Target, an acylphosphatase from Acidiferrobacter: MGLREEAMGCVRLTVTGTVQGVGFRAYVRDEARRLFITGWVRNRANGSVEVLACGPETALEALTERIAKGPAGAQVMGLEREMADEGRVPESFLVRYDEI

Starting antibody Fv: VH: DVQLQESGPSLVKPSQTLSLTCSVTGDSIGNDQWSWIRKFPGNRLEYMGFVASDGSTDYNPSLKSRISITRDTSKNQYYLDLNSVTTEDTATYYCANGNLQYWGQGTLVTVSA VL: DIVLTQSPATLSVTPGNSVSLSCRASQSVLKFLHWYQQKSHESPRLLIKYASIRNSGIPSRFSGSGSGTDFTLSINSVETEDFGMYFCQQLYEELITFGGGTKLEIK

This is the structural model for those sequences.
């Protein structure tokens, strides 16, 4: 019981640089799904990309490294990682759209 | 749920191209990476490569000169072409999604004169 | 390439007994090691992710342990439906590789 509850952690990543309009969200989804990570990715109005990622810490570290590298055409200038407190862990990984 | 099914010939002659189709239902192939894996007689598994959601590919270096993985998003299908086959390419071929959670049923392809 | 060596190649067991299957990596894969079951005439089924995390729907009699180079899949109280092939798979390097498999058969 308690062992199973501590297996899932969540982080929020904020990615800055040339990261919108370059296939970044699809890249993040592909990598997250490959790693059995759930959550979402979205563009922000300020030009950054925001990621919520939930899974084992080993997987989250791997995703962070792949995001720092980015897809061809992107230039990651900054990456901030924060713990996220998600009451309900997402069941899948999705691309979300900002309406702005 | 995601379902995958392989189709194609069960017999291919040496030096020809082995061509297989994977039909995907339950998800768009634009939303994931899609893999080919084969199992040789004797139960050895070999990862062959994948096509990513943006259409880019990554291949096992041992197959790089002979393999092509392509897709058709309008048909929700992706494909394996393996050129210049020999009897050593006889195997059961599987399609699978990127994290290898969902697999097709497998199709035996025999390479024989 | 990371080579995964599974032992024993064949393991004979009477239902109700417990077994352990070994997977050794040629270099550290940290916890990037998954376990699959493949029964006769079926496709592989994902059992364990990241060395120790059971996939959804997998019975609790299956468990995994290890990190680095040495990994173990344990099956407590083997049931008749558990006979078949077991493969480990690494996801540490870009090229996915599989172990040679362990055949679990009835004694």
């Amino acid at each position: 019981m308690g062992l199973r509850e501590e297996a899932m952690g969540c982080v929020r990543l904020t990615v800055t640089g040339t990261v919108q309009g370059v296939g970044f969200r699809a890249y993040v989804r592909d990598e997250a799904r490959r790693l059995f990570i759930t959550g979402w990715v979205r563009n922000r109005a300020n030009g950054s990309v925001e990621v919520l990622a939930c899974g084992p810490e080993t997987a989250l570290e791997a995703l962070t490294e792949r995001i720092a590298k980015g897809p061809a055409g992107a230039q990651v200038m900054g990456l901030e990682r924060e713990m996220a407190d998600e009451g309900r862990v997402p069941e899948s990984f999705l691309v979300r759209y900002d309406e702005i | 749920d995601v379902q995958l099914q392989e189709s194609g010939p069960s017999l291919v002659k040496p030096s020809q191209t082995l061509s297989l189709t994977c039909s995907v239902t339950g998800d768009s192939i634009g939303n994931d990476q899609w893999s080919w894996i084969r199992k040789f007689p004797g139960n050895r598994l070999e990862y062959m490569g994948f096509v990513a959601s943006d259409g880019s590919t990554d291949y096992n270096p041992s197959l790089k000169s002979r393999i092509s993985i392509t897709r058709d998003t309008s048909k929700n299908q992706y494909y394996l072409d393996l050129n210049s086959v020999t009897t050593e390419d006889t195997a059961t071929y599987y399609c699978a999604n990127g994290n290898l959670q969902y697999w097709g049923q497998g199709t035996l392809v025999t390479v024989s004169a | 390439d990371i080579v995964l060596t599974q032992s024993p190649a064949t393991l004979s067991v009477t239902p109700g007994n417990s077994v352990s299957l070994s997977c050794r990596a040629s270099q550290s894969v940290l916890k990037f090691l998954h376990w699959y079951q493949q029964k006769s005439h079926e496709s592989p089924r994902l059992l364990i992710k990241y060395a120790s995390i059971r996939n959804s729907g997998i019975p609790s009699r299956f468990s995994g342990s290890g990190s680095g180079t040495d990994f173990t899949l344990s099956i407590n109280s083997v049931e008749t439906e558990d006979f078949g092939m077991y493969f480990c798979q690494q996801l540490y390097e870009e090229l996915i590789t599989f172990g040679g498999g362990t055949k679990l058969e009835i004694k």

The site lay mainly on two helices of the target. One presented a charged face made of Arg29, Asp30, Arg33 and Arg34, followed by Leu35 and the loop residue Phe36. The other supplied Thr58, Ala59, Ala62 and Arg66, with Pro56 on a neighboring strand. In the starting design, VH made mostly polar contacts with the charged face, VL lay over the less polar patch, and both chains met at Phe36.

All structures and binding effects described here came from computation, not from experiment. Each step was made on, and compared with, the best design up to that point, called the parent sequence. Antibody residues are labeled VH or VL and numbered sequentially along each chain; residues without a chain label belong to the target.

## Step 1: VH 99 and VL 96

Under VH N99R and VL I96N, predicted binding was far worse. VH Asn99, in CDR-H3, had hydrogen-bonded to the backbone of Arg33 and rested against Arg34 and Phe36, while VL Ile96, in CDR-L3, had only grazed Arg34. The variant could not be placed reliably on the target. A long cation beside two target arginines was a plausible cause, but this step could not separate the replacements.

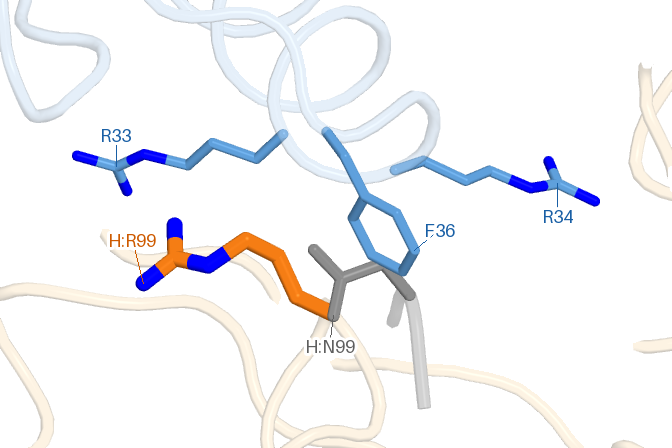
VH N99R with Arg33, Arg34 and Phe36, showing the old side chain in gray, the new one in orange and target residues in blue. These views use one predicted model apiece and draw its polar contacts as dashes; the discussion ignores those that don't recur across predictions.

## Step 2: VH 52

Taken on its own, VH A52L appeared to disfavor binding in the model. Alanine and leucine at this CDR-H2 position both made only marginal contact with Asp30, so the contacts did not explain the loss. A bulky hydrocarbon may have been a poor neighbor for that carboxylate.

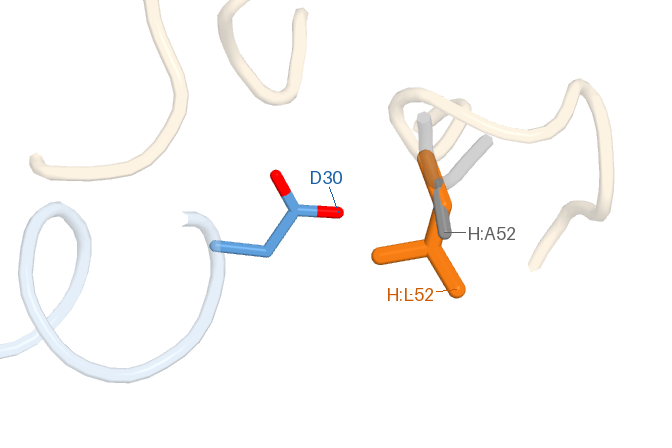
VH A52L with Asp30.

## Step 3: VH 50 and VL 94

The mutant carrying VH F50Y and VL E94Y was predicted to bind about as well as the parent sequence. Both positions, in CDR-H2 and CDR-L3 respectively, sat at the fringe of Arg34 before and after. Neither new hydroxyl found a hydrogen-bond partner on the target, and the pair was not kept.

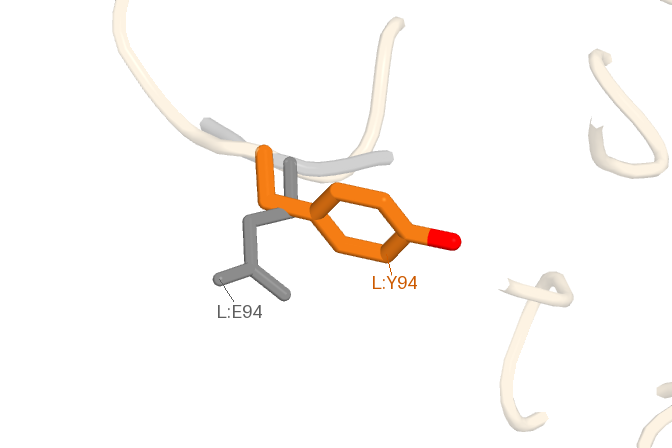
VL E94Y, with no target residue near enough to be drawn.

## Step 4: VH 99

With VH N99K, computed binding came out far weaker than for the parent sequence, and again no dependable bound arrangement emerged. This time the loss belonged to VH 99 alone. Lysine and arginine are both longer than asparagine and positively charged, which suggested that the space beside Arg33, Arg34 and Phe36 suited a compact, neutral hydrogen-bonding group.

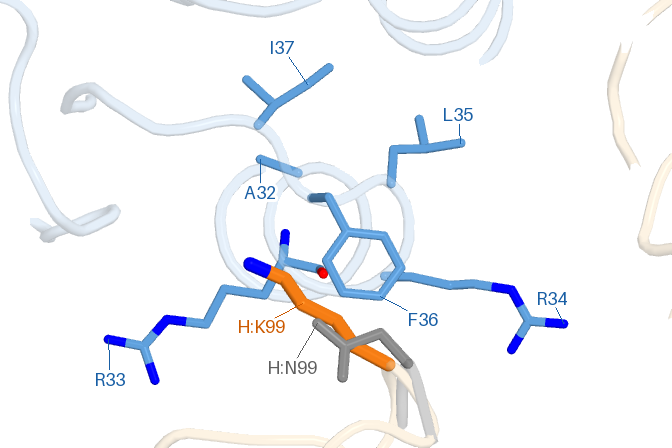
VH N99K, laid onto the earlier design's pose, with target residues Ala32 through Ile37.

## Step 5: VH 30 and VH 32

Under VH G30T and VH D32N, both in CDR-H1, modeled binding was far worse. VH Thr30 kept the glycine's backbone hydrogen bond to Arg29. VH Asn32, like the aspartate, only skirted Asp30 and Arg33, and now also brushed Arg29. The clearer change was nearby, where VH Asp27 lost its salt bridge to Arg33. Branching at the glycine position or removal of a negative charge might have unsettled the loop.

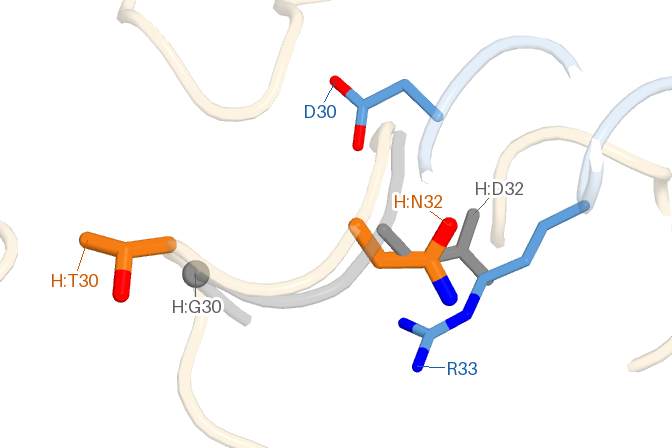
VH D32N and VH G30T with Asp30 and Arg33.

## Step 6: VH 101

By itself, VH Q101L appeared to favor binding in the prediction, and the variant became the parent sequence. The CDR-H3 glutamine had lain against Phe36, whereas the leucine touched it only lightly, so added contact did not account for the gain. Possibly a nonpolar side chain was less costly than an amide to shield from water beside the aromatic ring.

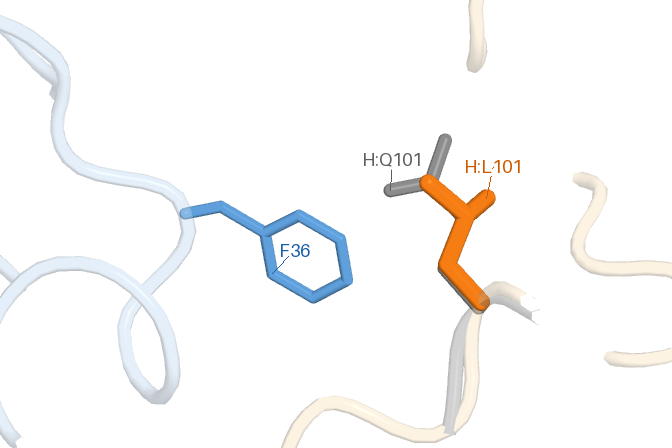
VH Q101L with Phe36.

## Step 7: VH 32 and VL 50

The mutant with VH D32N and VL Y50H was expected to bind less avidly than the parent sequence. VL Tyr50, in CDR-L2, had hydrogen-bonded to the Leu35 backbone while covering Leu35, Phe36, Pro56 and Ala59. The smaller histidine kept the hydrogen bond but packed only against Pro56. New contacts of VL Phe32 with Leu35 and Ala59, and of VL Leu91 with Arg34, evidently did not compensate.

VH Asn32 stayed peripheral, yet the salt bridge between VH Asp27 and Arg33 vanished as in step 5. That recurrence hinted that VH Asp32 supported the loop indirectly, though either replacement could have driven the outcome.

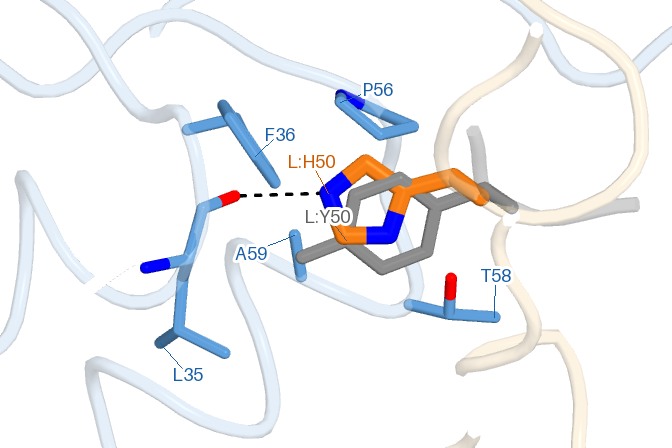
VL Y50H with Leu35, Phe36, Pro56, Thr58 and Ala59.

## Step 8: VH 31

With VH N31D, predicted binding came out about equal to that of the parent sequence. The asparagine had made backbone hydrogen bonds to Arg29 and Arg33. Aspartate kept the one to Arg33 and traded the other for packing and a salt bridge with Arg29. An exposed ion pair often barely repays the cost of displacing water, which may explain the even result. The replacement was not adopted at this step.

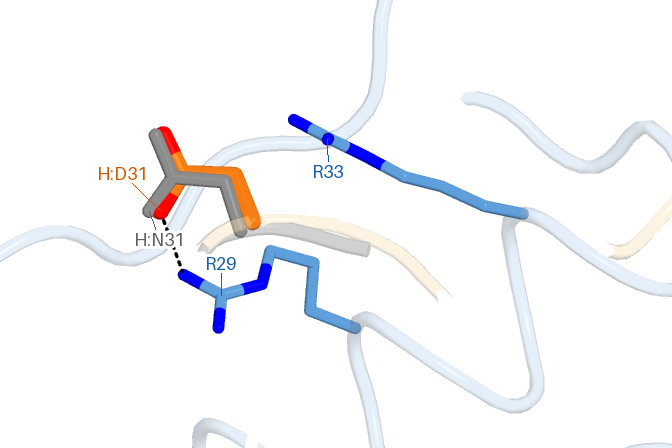
VH N31D with Arg29 and Arg33.

## Step 9: VL 32

Under VL F32W, computed binding was worse. In CDR-L1, tryptophan lay on Thr58 and Ala62 just as phenylalanine had. The contacts offered no clear cause, although the larger ring gained no new partner and may have fitted this helix surface less well.

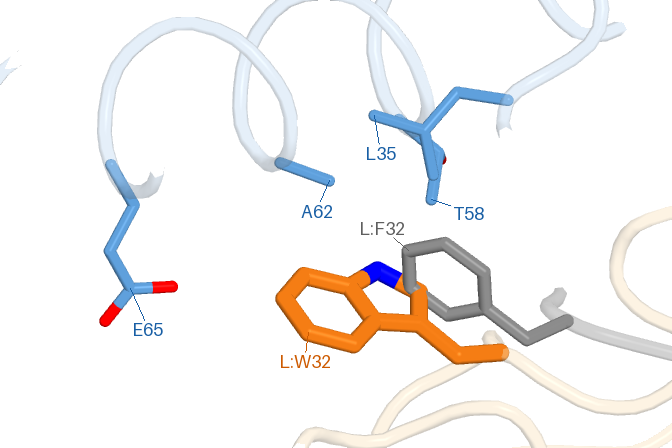
VL F32W with Leu35, Thr58, Ala62 and Glu65.

## Step 10: VH 32 and VL 32

Taken together, VH D32M and VL F32M appeared to disfavor binding strongly, and the prediction settled on no trustworthy complex. The pair removed both the acid near Arg33 and the flat ring over Thr58 and Ala62. Flexible methionine could reproduce neither feature, but the share of each replacement remained unknown.

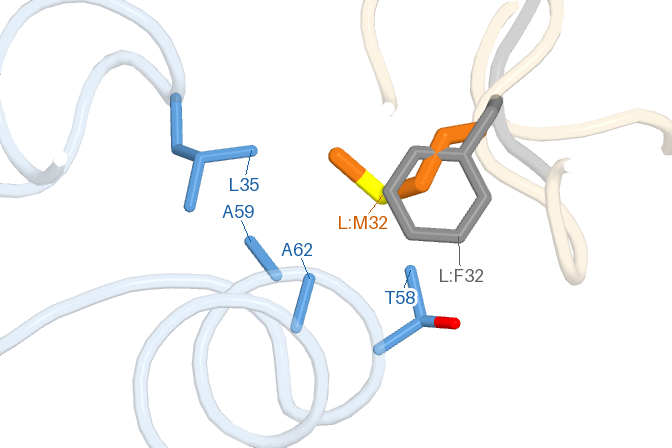
VL F32M with Leu35, Thr58, Ala59 and Ala62.

## Step 11: VH 52 and VL 96

The mutant combining VH A52S and VL I96Y was predicted to bind more avidly than the parent sequence, and it took over that role. Where VL Ile96 had scarcely reached Arg34, tyrosine packed against it and formed a hydrogen bond. VH Phe50 also came to rest on Arg34, while VL Tyr50 lost its contact with Phe36. VH Ser52 remained at the edge of Asp30.

Aromatic rings pair well with arginine's flat guanidinium group, so enclosing Arg34 seemed the likeliest source of the gain, although neither replacement was tested alone.

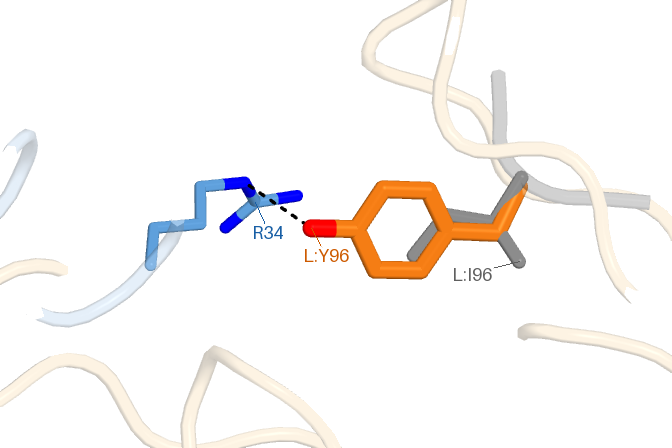
VL I96Y with Arg34.

## Step 12: VH 31 and VL 91

With VH N31D and VL L91P, modeled binding came out stronger than for the parent sequence, and both were carried forward. VH Asp31 added packing and a salt bridge with Arg29, this time retaining the backbone hydrogen bonds to both Arg29 and Arg33. In CDR-L3, VL Leu91 had lacked a stable target contact, and proline just reached Arg66. VL Tyr50 regained Phe36, while VL Glu94 lost a salt bridge to Arg66.

Because VH N31D had been neutral in step 8, the gain may have depended on proline reshaping its loop or on the replacements adopted in step 11.

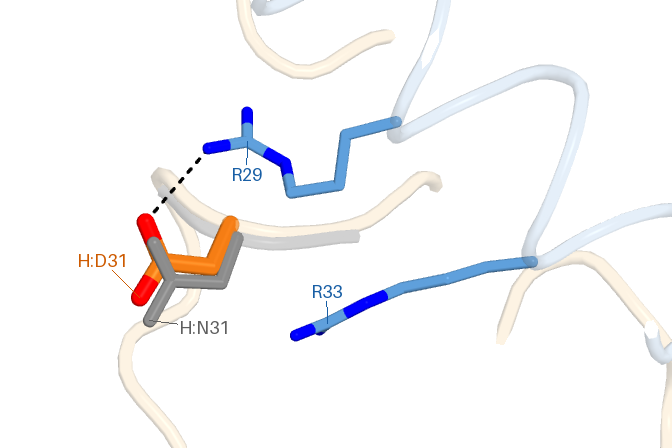
VH N31D with Arg29 and Arg33.

## Step 13: VH 30 and VL 50

Under VH G30Y and VL Y50M, predicted binding was far worse. VH Tyr30 lost the glycine's backbone hydrogen bond to Arg29. In addition, VH Asp31 stopped packing on Arg29 and VH Ser53 lost its backbone hydrogen bond to Asp30. VL Met50 lay on Thr58 and Ala59, giving up Phe36, Pro56 and the hydrogen bond to Leu35.

Fresh packing appeared for VH Gln33 on Arg34, VL Lys31 on Thr58 and VL Phe32 on Leu35. It probably reflected a shifted fit after both halves of the interface were disturbed.

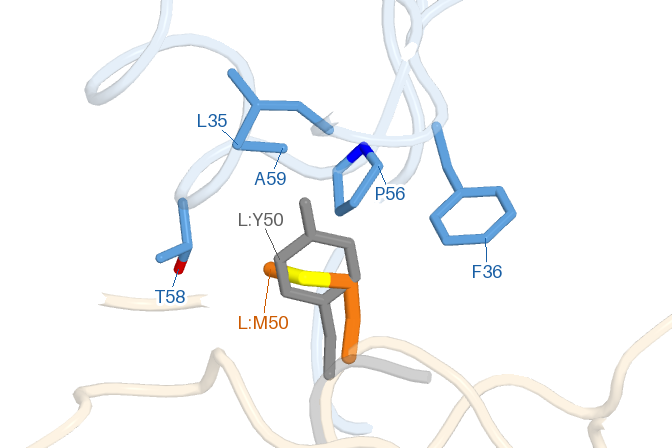
VL Y50M with Leu35, Phe36, Pro56, Thr58 and Ala59.

## Step 14: VH 31 and VH 33

As a pair, VH D31L and VH Q33G appeared to disfavor binding in the model. VH Leu31 preserved the backbone hydrogen bonds but lost the salt bridge and packing with Arg29. VH Gln33 had leaned on Asp30 and hydrogen-bonded to Arg34, and glycine did neither. VH Tyr47 picked up a hydrogen bond to Arg34, apparently too little to offset removing polar side chains from this charged face.

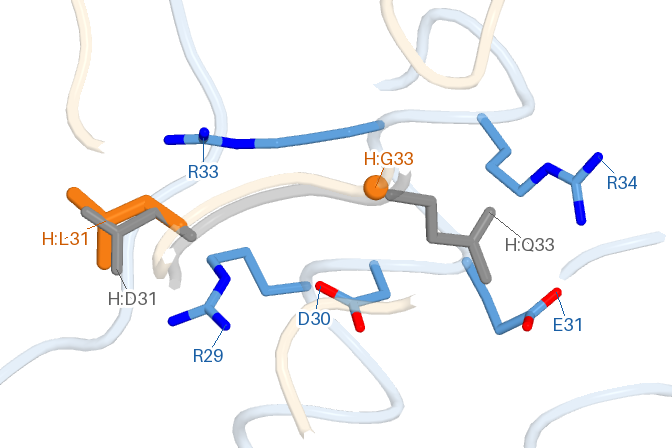
VH D31L and VH Q33G with Arg29, Asp30, Glu31, Arg33 and Arg34.

## Step 15: VL 50 and VL 96

The mutant bearing VL Y50L and VL Y96D was expected to bind far less avidly than the parent sequence. VL Leu50 retained only Pro56, losing Phe36, Ala59 and the Leu35 hydrogen bond. VL Asp96 formed a salt bridge with Arg34, but neither it nor VH Phe50 packed on that arginine any longer. The same fresh contacts seen in step 13 appeared for VH Gln33, VL Lys31 and VL Phe32. A new charge pair evidently could not make up for losing both tyrosines.

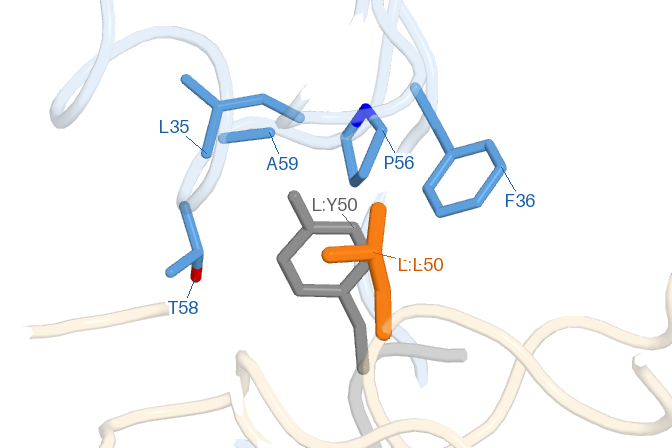
VL Y50L with Leu35, Phe36, Pro56, Thr58 and Ala59.

## Step 16: VH 31

With VH D31E, computed binding came out about level with the parent sequence, which was retained. Glutamate kept the backbone hydrogen bonds and the packing on Arg29 but did not form the salt bridge. As in step 8, that ion pair seemed to contribute little by itself.

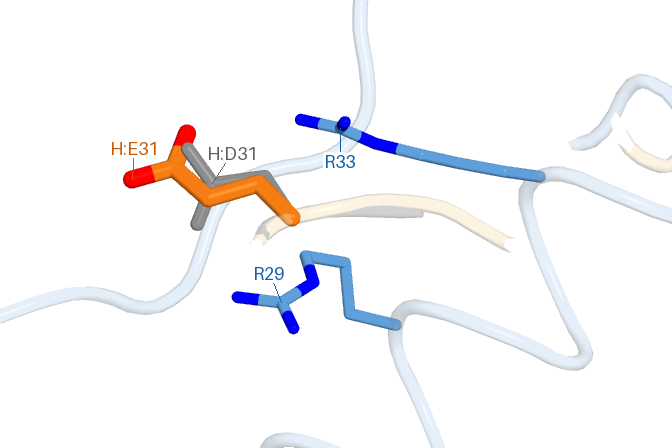
VH D31E with Arg29 and Arg33.

## The resulting design

The best design overall came from step 12 and was predicted to bind far better than the start. It carried VH N31D, A52S and Q101L, together with VL L91P and I96Y. In its modeled complex, VH Leu101 did pack against Phe36.

Final sequence: VH: DVQLQESGPSLVKPSQTLSLTCSVTGDSIGDDQWSWIRKFPGNRLEYMGFVSSDGSTDYNPSLKSRISITRDTSKNQYYLDLNSVTTEDTATYYCANGNLLYWGQGTLVTVSA VL: DIVLTQSPATLSVTPGNSVSLSCRASQSVLKFLHWYQQKSHESPRLLIKYASIRNSGIPSRFSGSGSGTDFTLSINSVETEDFGMYFCQQPYEELYTFGGGTKLEIK

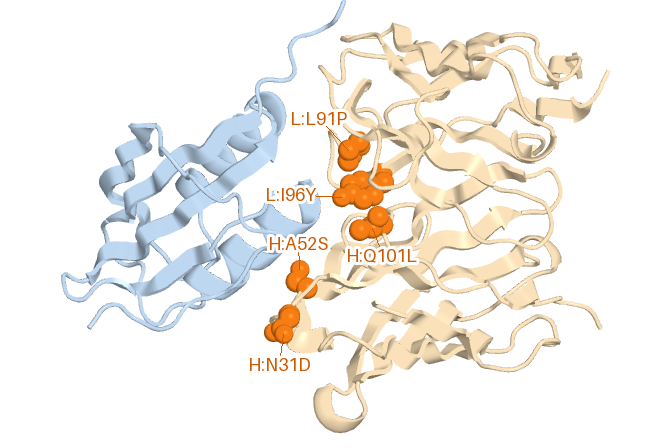
The whole final complex, with the target in pale blue, the binder in pale orange and side chains that differ from the start as orange spheres.

## What the target wanted

On the charged helix, the predictions favored a polar CDR-H1 with its backbone bonded to Arg29 and Arg33. The best design kept VH Gly30 and Asp32, the salt bridge from VH Asp27 to Arg33, and hydrogen bonds from VH Gln33 to Arg34 and from VH Ser53 to Arg29 and Asp30. VH 31 accepted asparagine, aspartate or glutamate. Arg34 appeared best served by aromatic neighbors, VL Tyr96 and VH Phe50, with compact, neutral VH Asn99 alongside.

On the less polar patch, the predictions favored leucine at VH 101 beside Phe36, which VL His34, Leu46 and Lys49 also surrounded. They favored phenylalanine at VL 32 over Thr58 and Ala62, and tyrosine at VL 50 to bond with the Leu35 backbone while spanning Phe36, Pro56 and Ala59.

The clearest things to avoid were a long cation at VH 99, leucine at VH 52 and tryptophan at VL 32. Every variant that replaced VH Gly30, VH Asp32 or VL Tyr50 also had weaker predicted binding, though always alongside another replacement. Throughout, the predictions favored preserving backbone hydrogen bonds and aromatic packing over simply adding a salt bridge.